The target was a barstar (barnase inhibitor) domain-containing protein from an unclassified Olsenella.

Target sequence: MKKVELRESALGGPEELHALLARELGFPTYYGGNLSALADCLEELAAPTRITLEQDGSRRGDGSWFDRARAVIERSGIQNPTLEVVIHA

Starting nanobody (VHH), numbered sequentially along the chain: QVQLVESGGGSAQPGGSLRLSCAVSGSITNLRRVGWFRQAPGKQRELVARIRVADGKTNYADSVKGRFTISRDNGWNTVYLQSNSLKPEDSAVYYCNVELYDAESDELLDYWGQGTQVTVSS

All structures and binding effects described here were computed rather than measured.

When the binder took on R52K in CDR2, its predicted engagement with the target was preserved. Arg52 had formed salt bridges with the target's Asp40 and Glu44, whereas the shorter lysine hardly reached them. Those bridges therefore seemed dispensable, and the starting nanobody remained the best design so far.

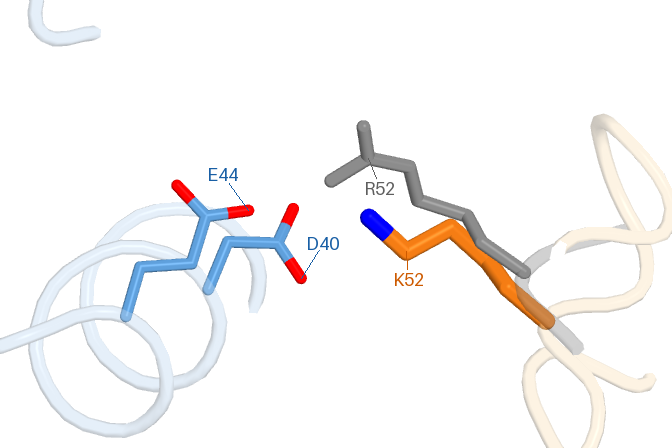
R52K is shown with the old side chain in gray, the new one in orange, and target residues Asp40 and Glu44 in blue. These views use one predicted model apiece and draw its polar contacts as dashes; the description keeps to bonds found in a majority of the models.

Swapping in R52L left the nanobody an equally good binder by prediction. Leucine made no lasting contact with the target, while the binder's Arg32 gained a salt bridge with target Glu43 and lost its hydrogen bond to the backbone of target Ser36. Even the charge at position 52 appeared optional, perhaps because other basic side chains served the same acidic patch. The substitution was not kept.

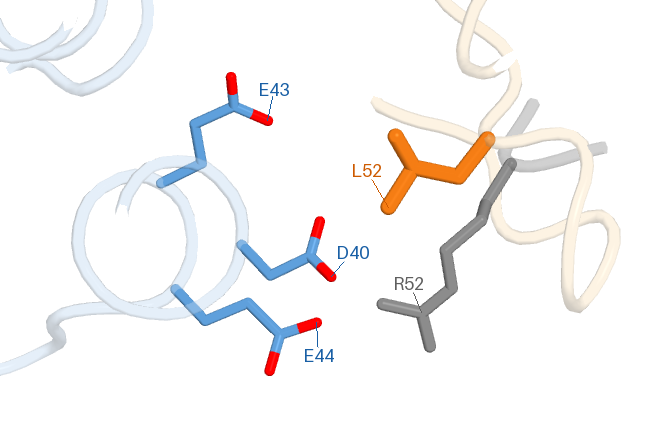
R52L is shown with target residues Asp40, Glu43 and Glu44.

The R32L mutant, altered in CDR1, was expected to bind more weakly than the best design so far. Arg32 had packed against the target's Ser36, hydrogen-bonded to its side chain and backbone, and paired with target Asp40. Leucine only grazed Ser36. The loss of these polar contacts probably outweighed both a new salt bridge from binder Arg52 to target Glu43 and the removal of a positive charge near target Arg75.

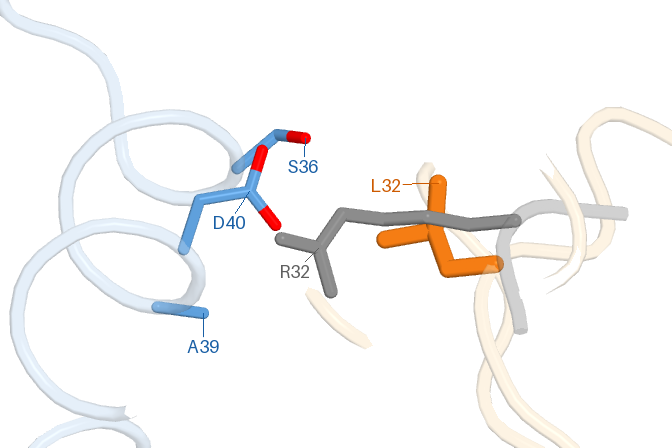
R32L is shown with target residues Ser36, Ala39 and Asp40.

Against the target, the form with E99W in CDR3 was predicted to perform worse than the best design so far. Glu99 had made a salt bridge with the target's Arg75. Tryptophan instead lay against Arg75 and target Ala39, and the binder's Asn97 gained a hydrogen bond to Arg75. Despite the added packing, a bulky ring may have been a poor fit among these charged groups.

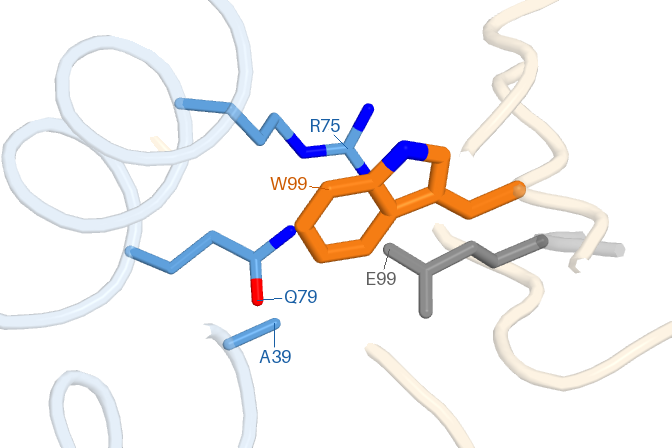
E99W is shown with target residues Ala39, Arg75 and Gln79.

Carrying D106I in CDR3, the modelled complex appeared far less stable than that of the best design so far. Asp106 had nestled against the target's Asn34 and Leu35 and hydrogen-bonded to the Leu35 backbone. Aspartate is well suited to accepting such a bond where a loop runs into a helix, and isoleucine's side chain cannot do so. The mutant could not be placed reliably on the target, so this explanation was an inference from the old contacts.

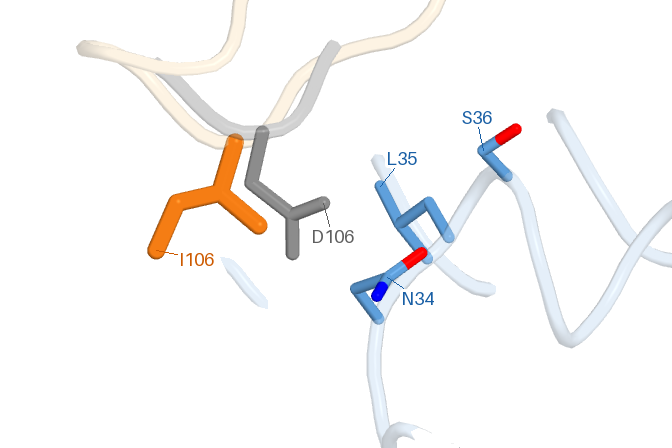
D106I is shown with target residues Asn34, Leu35 and Ser36.

The binder with K57R in CDR2 and L108R in CDR3 was predicted to underperform the best design so far by a wide margin. Lys57 had paired with the target's Glu44, and Leu108 had rested on target Leu35, Ser36 and Val72. No dependable binding geometry emerged for the mutant. Putting a charge on that largely hydrophobic surface seemed more disruptive than exchanging one basic residue for another, but neither substitution was tried alone.

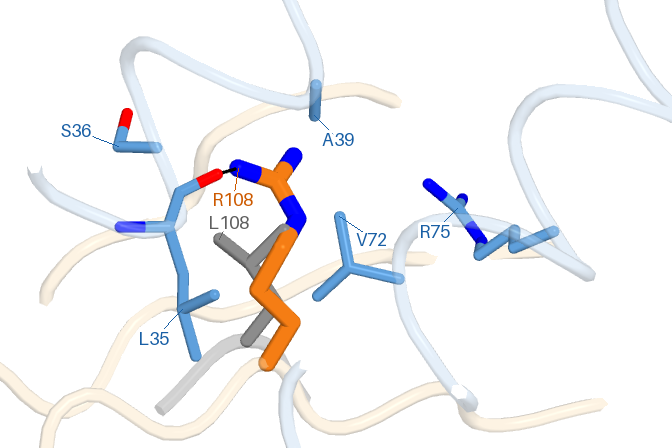
L108R is shown with target residues Leu35, Ser36, Ala39, Val72 and Arg75.

When the binder took on Y101D in CDR3, its computed engagement with the target was impaired. Tyr101 had packed against the target's Ser36, and aspartate hydrogen-bonded to that serine instead. The binder's Arg32 also no longer sat close to target Arg75. The ring's packing was presumably worth more than the new bond, which required a carboxylate to give up some of its surrounding water.

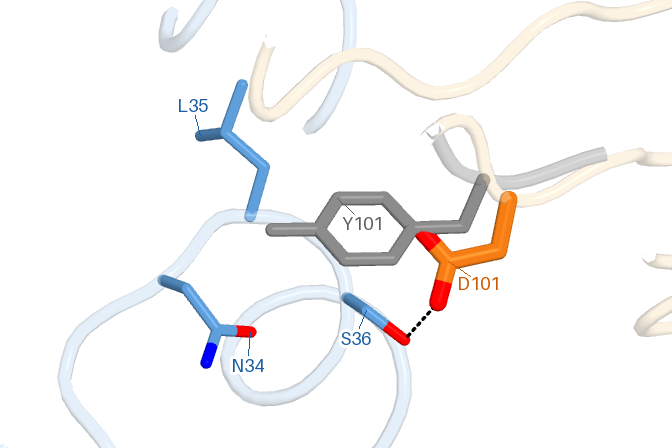
Y101D is shown with target residues Asn34, Leu35 and Ser36.

Swapping in R32K and D106N together left the nanobody a far weaker binder in the prediction. With no trustworthy model of the complex, it was unclear what survived of Arg32's bonds to target Ser36 and Asp40, or of Asp106's hold on target Asn34 and Leu35. Both substitutions were conservative, but lysine offers fewer hydrogen-bond donors than arginine, and asparagine lacks aspartate's charge. Either or both could have been responsible.

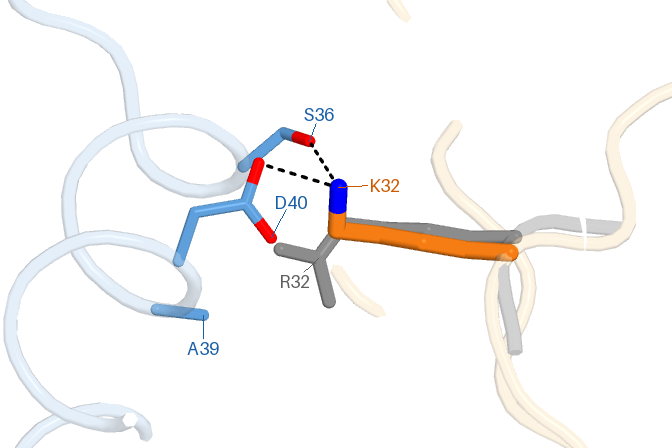
R32K is shown with target residues Ser36, Ala39 and Asp40.

The D106K mutant was expected to show much weaker binding than the best design so far, and its position on the target was uncertain. Lysine reversed the charge and lengthened the side chain. Its amine could not accept the hydrogen bond that Asp106 had received from the backbone of target Leu35, which plausibly contributed to the loss.

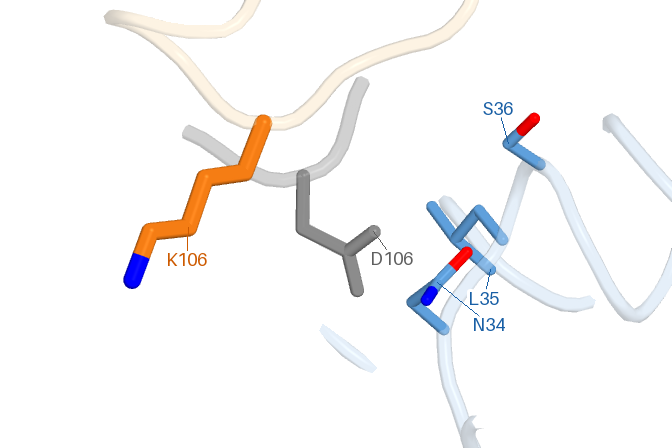
D106K is shown with target residues Asn34, Leu35 and Ser36.

Against the target, the D106L form was computed to perform far worse than the best design so far. Again no reliable complex was obtained. Leucine might have seemed a natural partner for the target's Leu35, but it fared as isoleucine and lysine had. Together these mutants suggested that the site beside target Asn34 and Leu35 called for a short, probably acidic, hydrogen-bond acceptor.

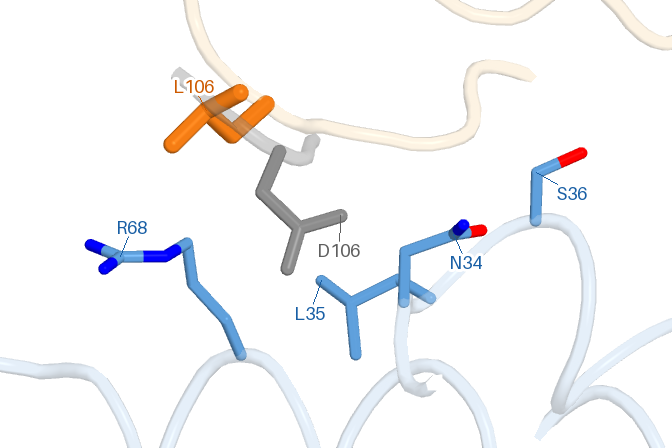
D106L is shown with target residues Asn34, Leu35, Ser36 and Arg68.

Carrying E99Q and E107D, both in CDR3, the modelled complex appeared about as stable as that of the best design so far. Gln99 gave up the salt bridge with target Arg75 and only brushed that residue, while Asp107 leaned on target Arg68 as Glu107 had. The binder's Arg32 was no longer close to the like charge of Arg75, which may have offset the lost bridge. The starting nanobody was retained.

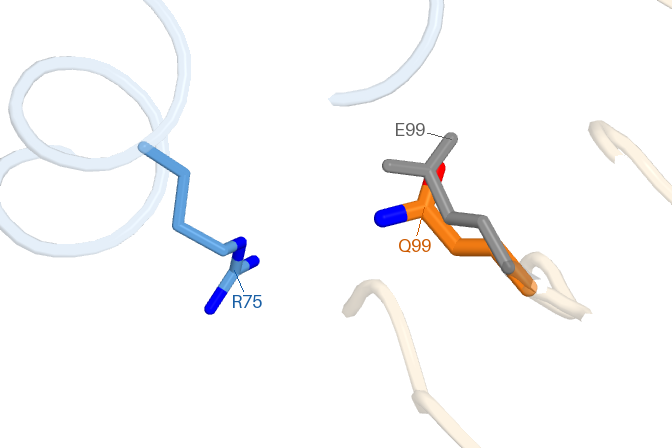
E99Q is shown with target residue Arg75.

The binder with R33Q in CDR1 was predicted to outbind the best design so far. Arg33 had formed a salt bridge with the target's Glu43, whereas Gln33 hydrogen-bonded to target Gln79, against which the binder's framework residue Leu47 now also packed. Binder Arg32 lost its packing against target Ser36, and binder Asp110 its salt bridge with target Arg75. A smaller, neutral side chain may have eased the crowding of positive charge around the binder's Arg32 and Arg50. R33Q was carried forward.

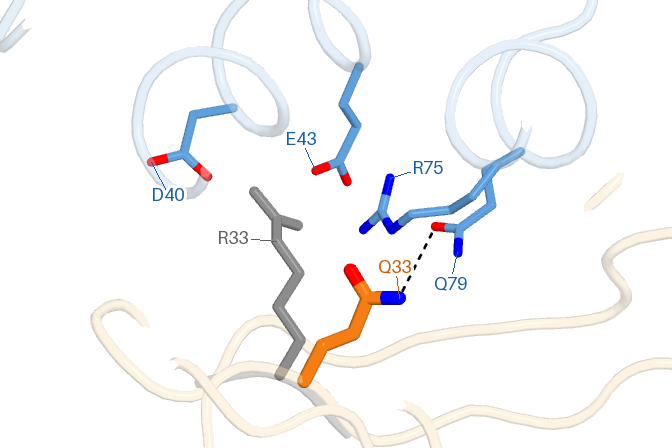
R33Q is shown with target residues Asp40, Glu43, Arg75 and Gln79.

When this binder took on T29D in CDR1 and S105E in CDR3, its predicted engagement with the target was enhanced. Position 29 made no persistent target contact before or after. Ser105 had only skimmed the target's Arg68, but Glu105 made a backbone hydrogen bond to it, as the binder's Asp106 now did too. The extra negative charge may have drawn Arg68 toward the loop, although the effects of the two substitutions could not be separated. Both were carried forward.

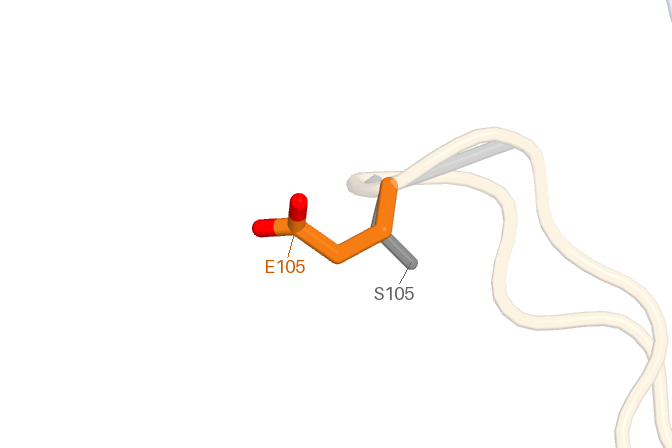
S105E is shown, with no target residue near enough to be drawn.

Swapping in Q33R, which restored the original residue, left the nanobody a far weaker predicted binder than the best design so far. Arg33 traded the hydrogen bond to target Gln79 for salt bridges with target Asp40 and Glu43, and binder Asp110 paired with target Arg75 again. However, the binder's Arg32 lost the bridge it had by then formed with Glu43, suggesting that the adjacent arginines competed for the same acids. The new salt bridges evidently did not compensate, and Gln33 stayed.

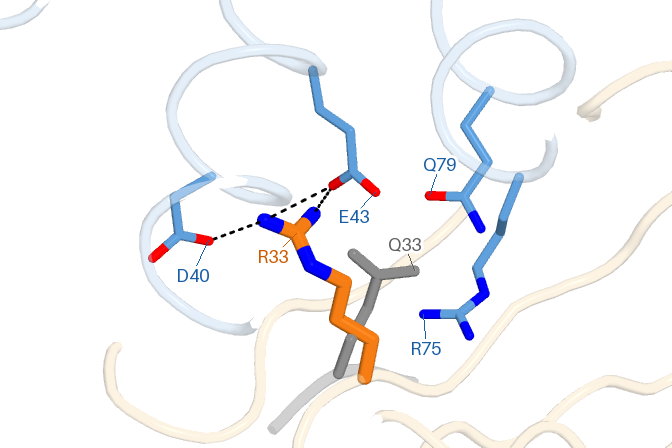
Q33R is shown with target residues Asp40, Glu43, Arg75 and Gln79.

The mutant combining R32Y and E99D was expected to bind more weakly than the best design so far. Tyr32 lay against the target's Ser36, Ala39 and Asp40 and hydrogen-bonded to Asp40, but lacked arginine's salt bridges with Asp40 and Glu43. Asp99 kept the bridge to target Arg75, joined by binder Asp110. Meanwhile, binder Arg50 lost its hydrogen bond to target Gln79, and binder Leu108 came away from Arg75. A cost from removing Arg32 would have agreed with R32L, though E99D could also have contributed. Neither was kept.

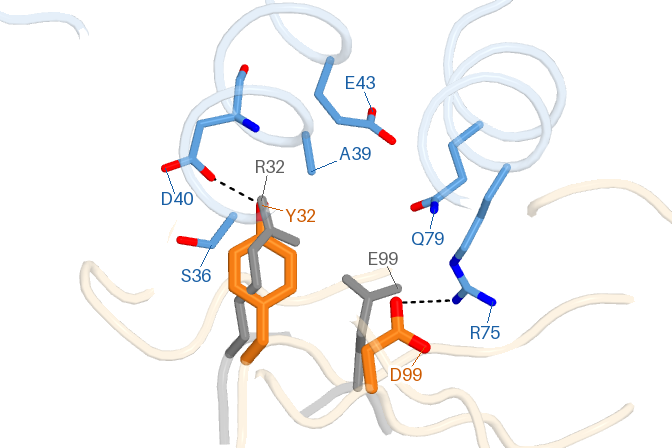
R32Y and E99D are shown with target residues Ser36, Ala39, Asp40, Glu43, Arg75 and Gln79.

Against the target, the E99Q form was predicted to perform better than the best design so far. Glu99 had paired with the target's Arg75 but also sat close to the negative charge of target Glu43. Gln99 made little contact with Arg75, which instead hydrogen-bonded to binder Asn97 and both packed and paired with binder Asp110. The binder's Arg32 lost its closeness to Arg75 and its bond to the backbone of target Ser36, and binder Arg50 no longer packed against Glu43.

The amide probably relieved repulsion from Glu43 while other residues took over Arg75, and E99Q was kept. It had brought no predicted gain alongside E107D in the starting nanobody, so its value seemed to depend on the surrounding sequence.

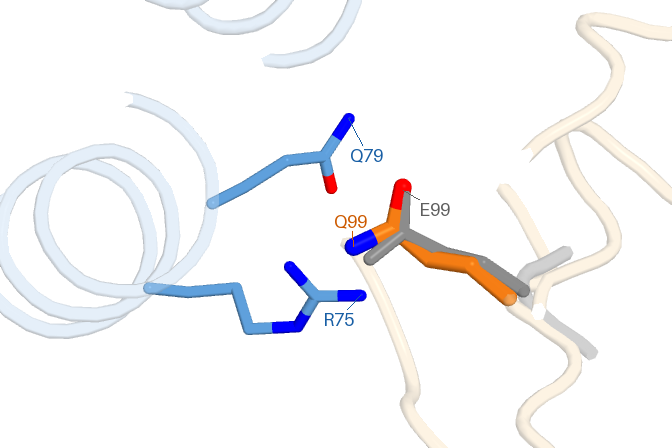
E99Q is shown with target residues Arg75 and Gln79.

The best design overall carried T29D, R33Q, E99Q and S105E. It was predicted to bind far better than the starting nanobody, and its interface was modelled with confidence.

Final sequence: QVQLVESGGGSAQPGGSLRLSCAVSGSIDNLRQVGWFRQAPGKQRELVARIRVADGKTNYADSVKGRFTISRDNGWNTVYLQSNSLKPEDSAVYYCNVQLYDAEEDELLDYWGQGTQVTVSS

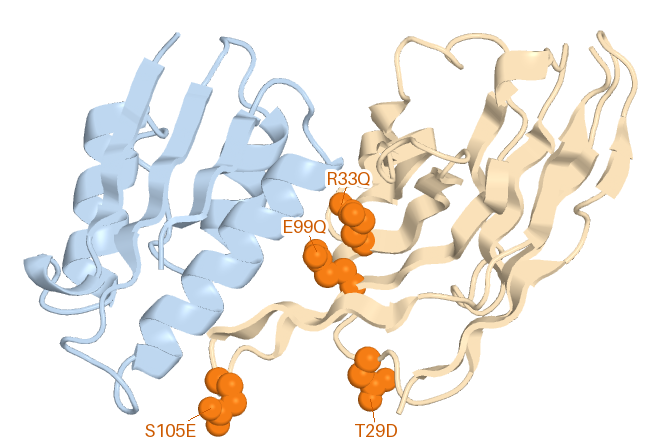
The whole final complex is shown with the target in pale blue, the binder in pale orange, and the side chains that differ from the start as orange spheres.

The predictions favored a binder that met the target's acidic Asp40, Glu43 and Glu44 with well-placed positive charge. Binder Arg32 appeared central, reaching target Ser36 as well, and was accompanied by Arg50, Lys57 and the replaceable Arg52. Neutral glutamine was preferred at binder position 33, where it joined Leu47 on target Gln79, and, in the final sequence, at position 99, where it left target Arg75 to the binder's Asn97 and Asp110.

Elsewhere in CDR3, the predictions favored a short acidic Asp106 against the backbone of target Leu35 and an aromatic Tyr101 on target Ser36. Support for a hydrophobic Leu108 on target Val72, and for acids at binder positions 29 and 105, came only from paired substitutions. The changes to avoid were replacing the binder's Asp106 or Arg32, restoring arginine at 33, putting tryptophan at 99 or aspartate at 101, and probably placing a positive charge at 108.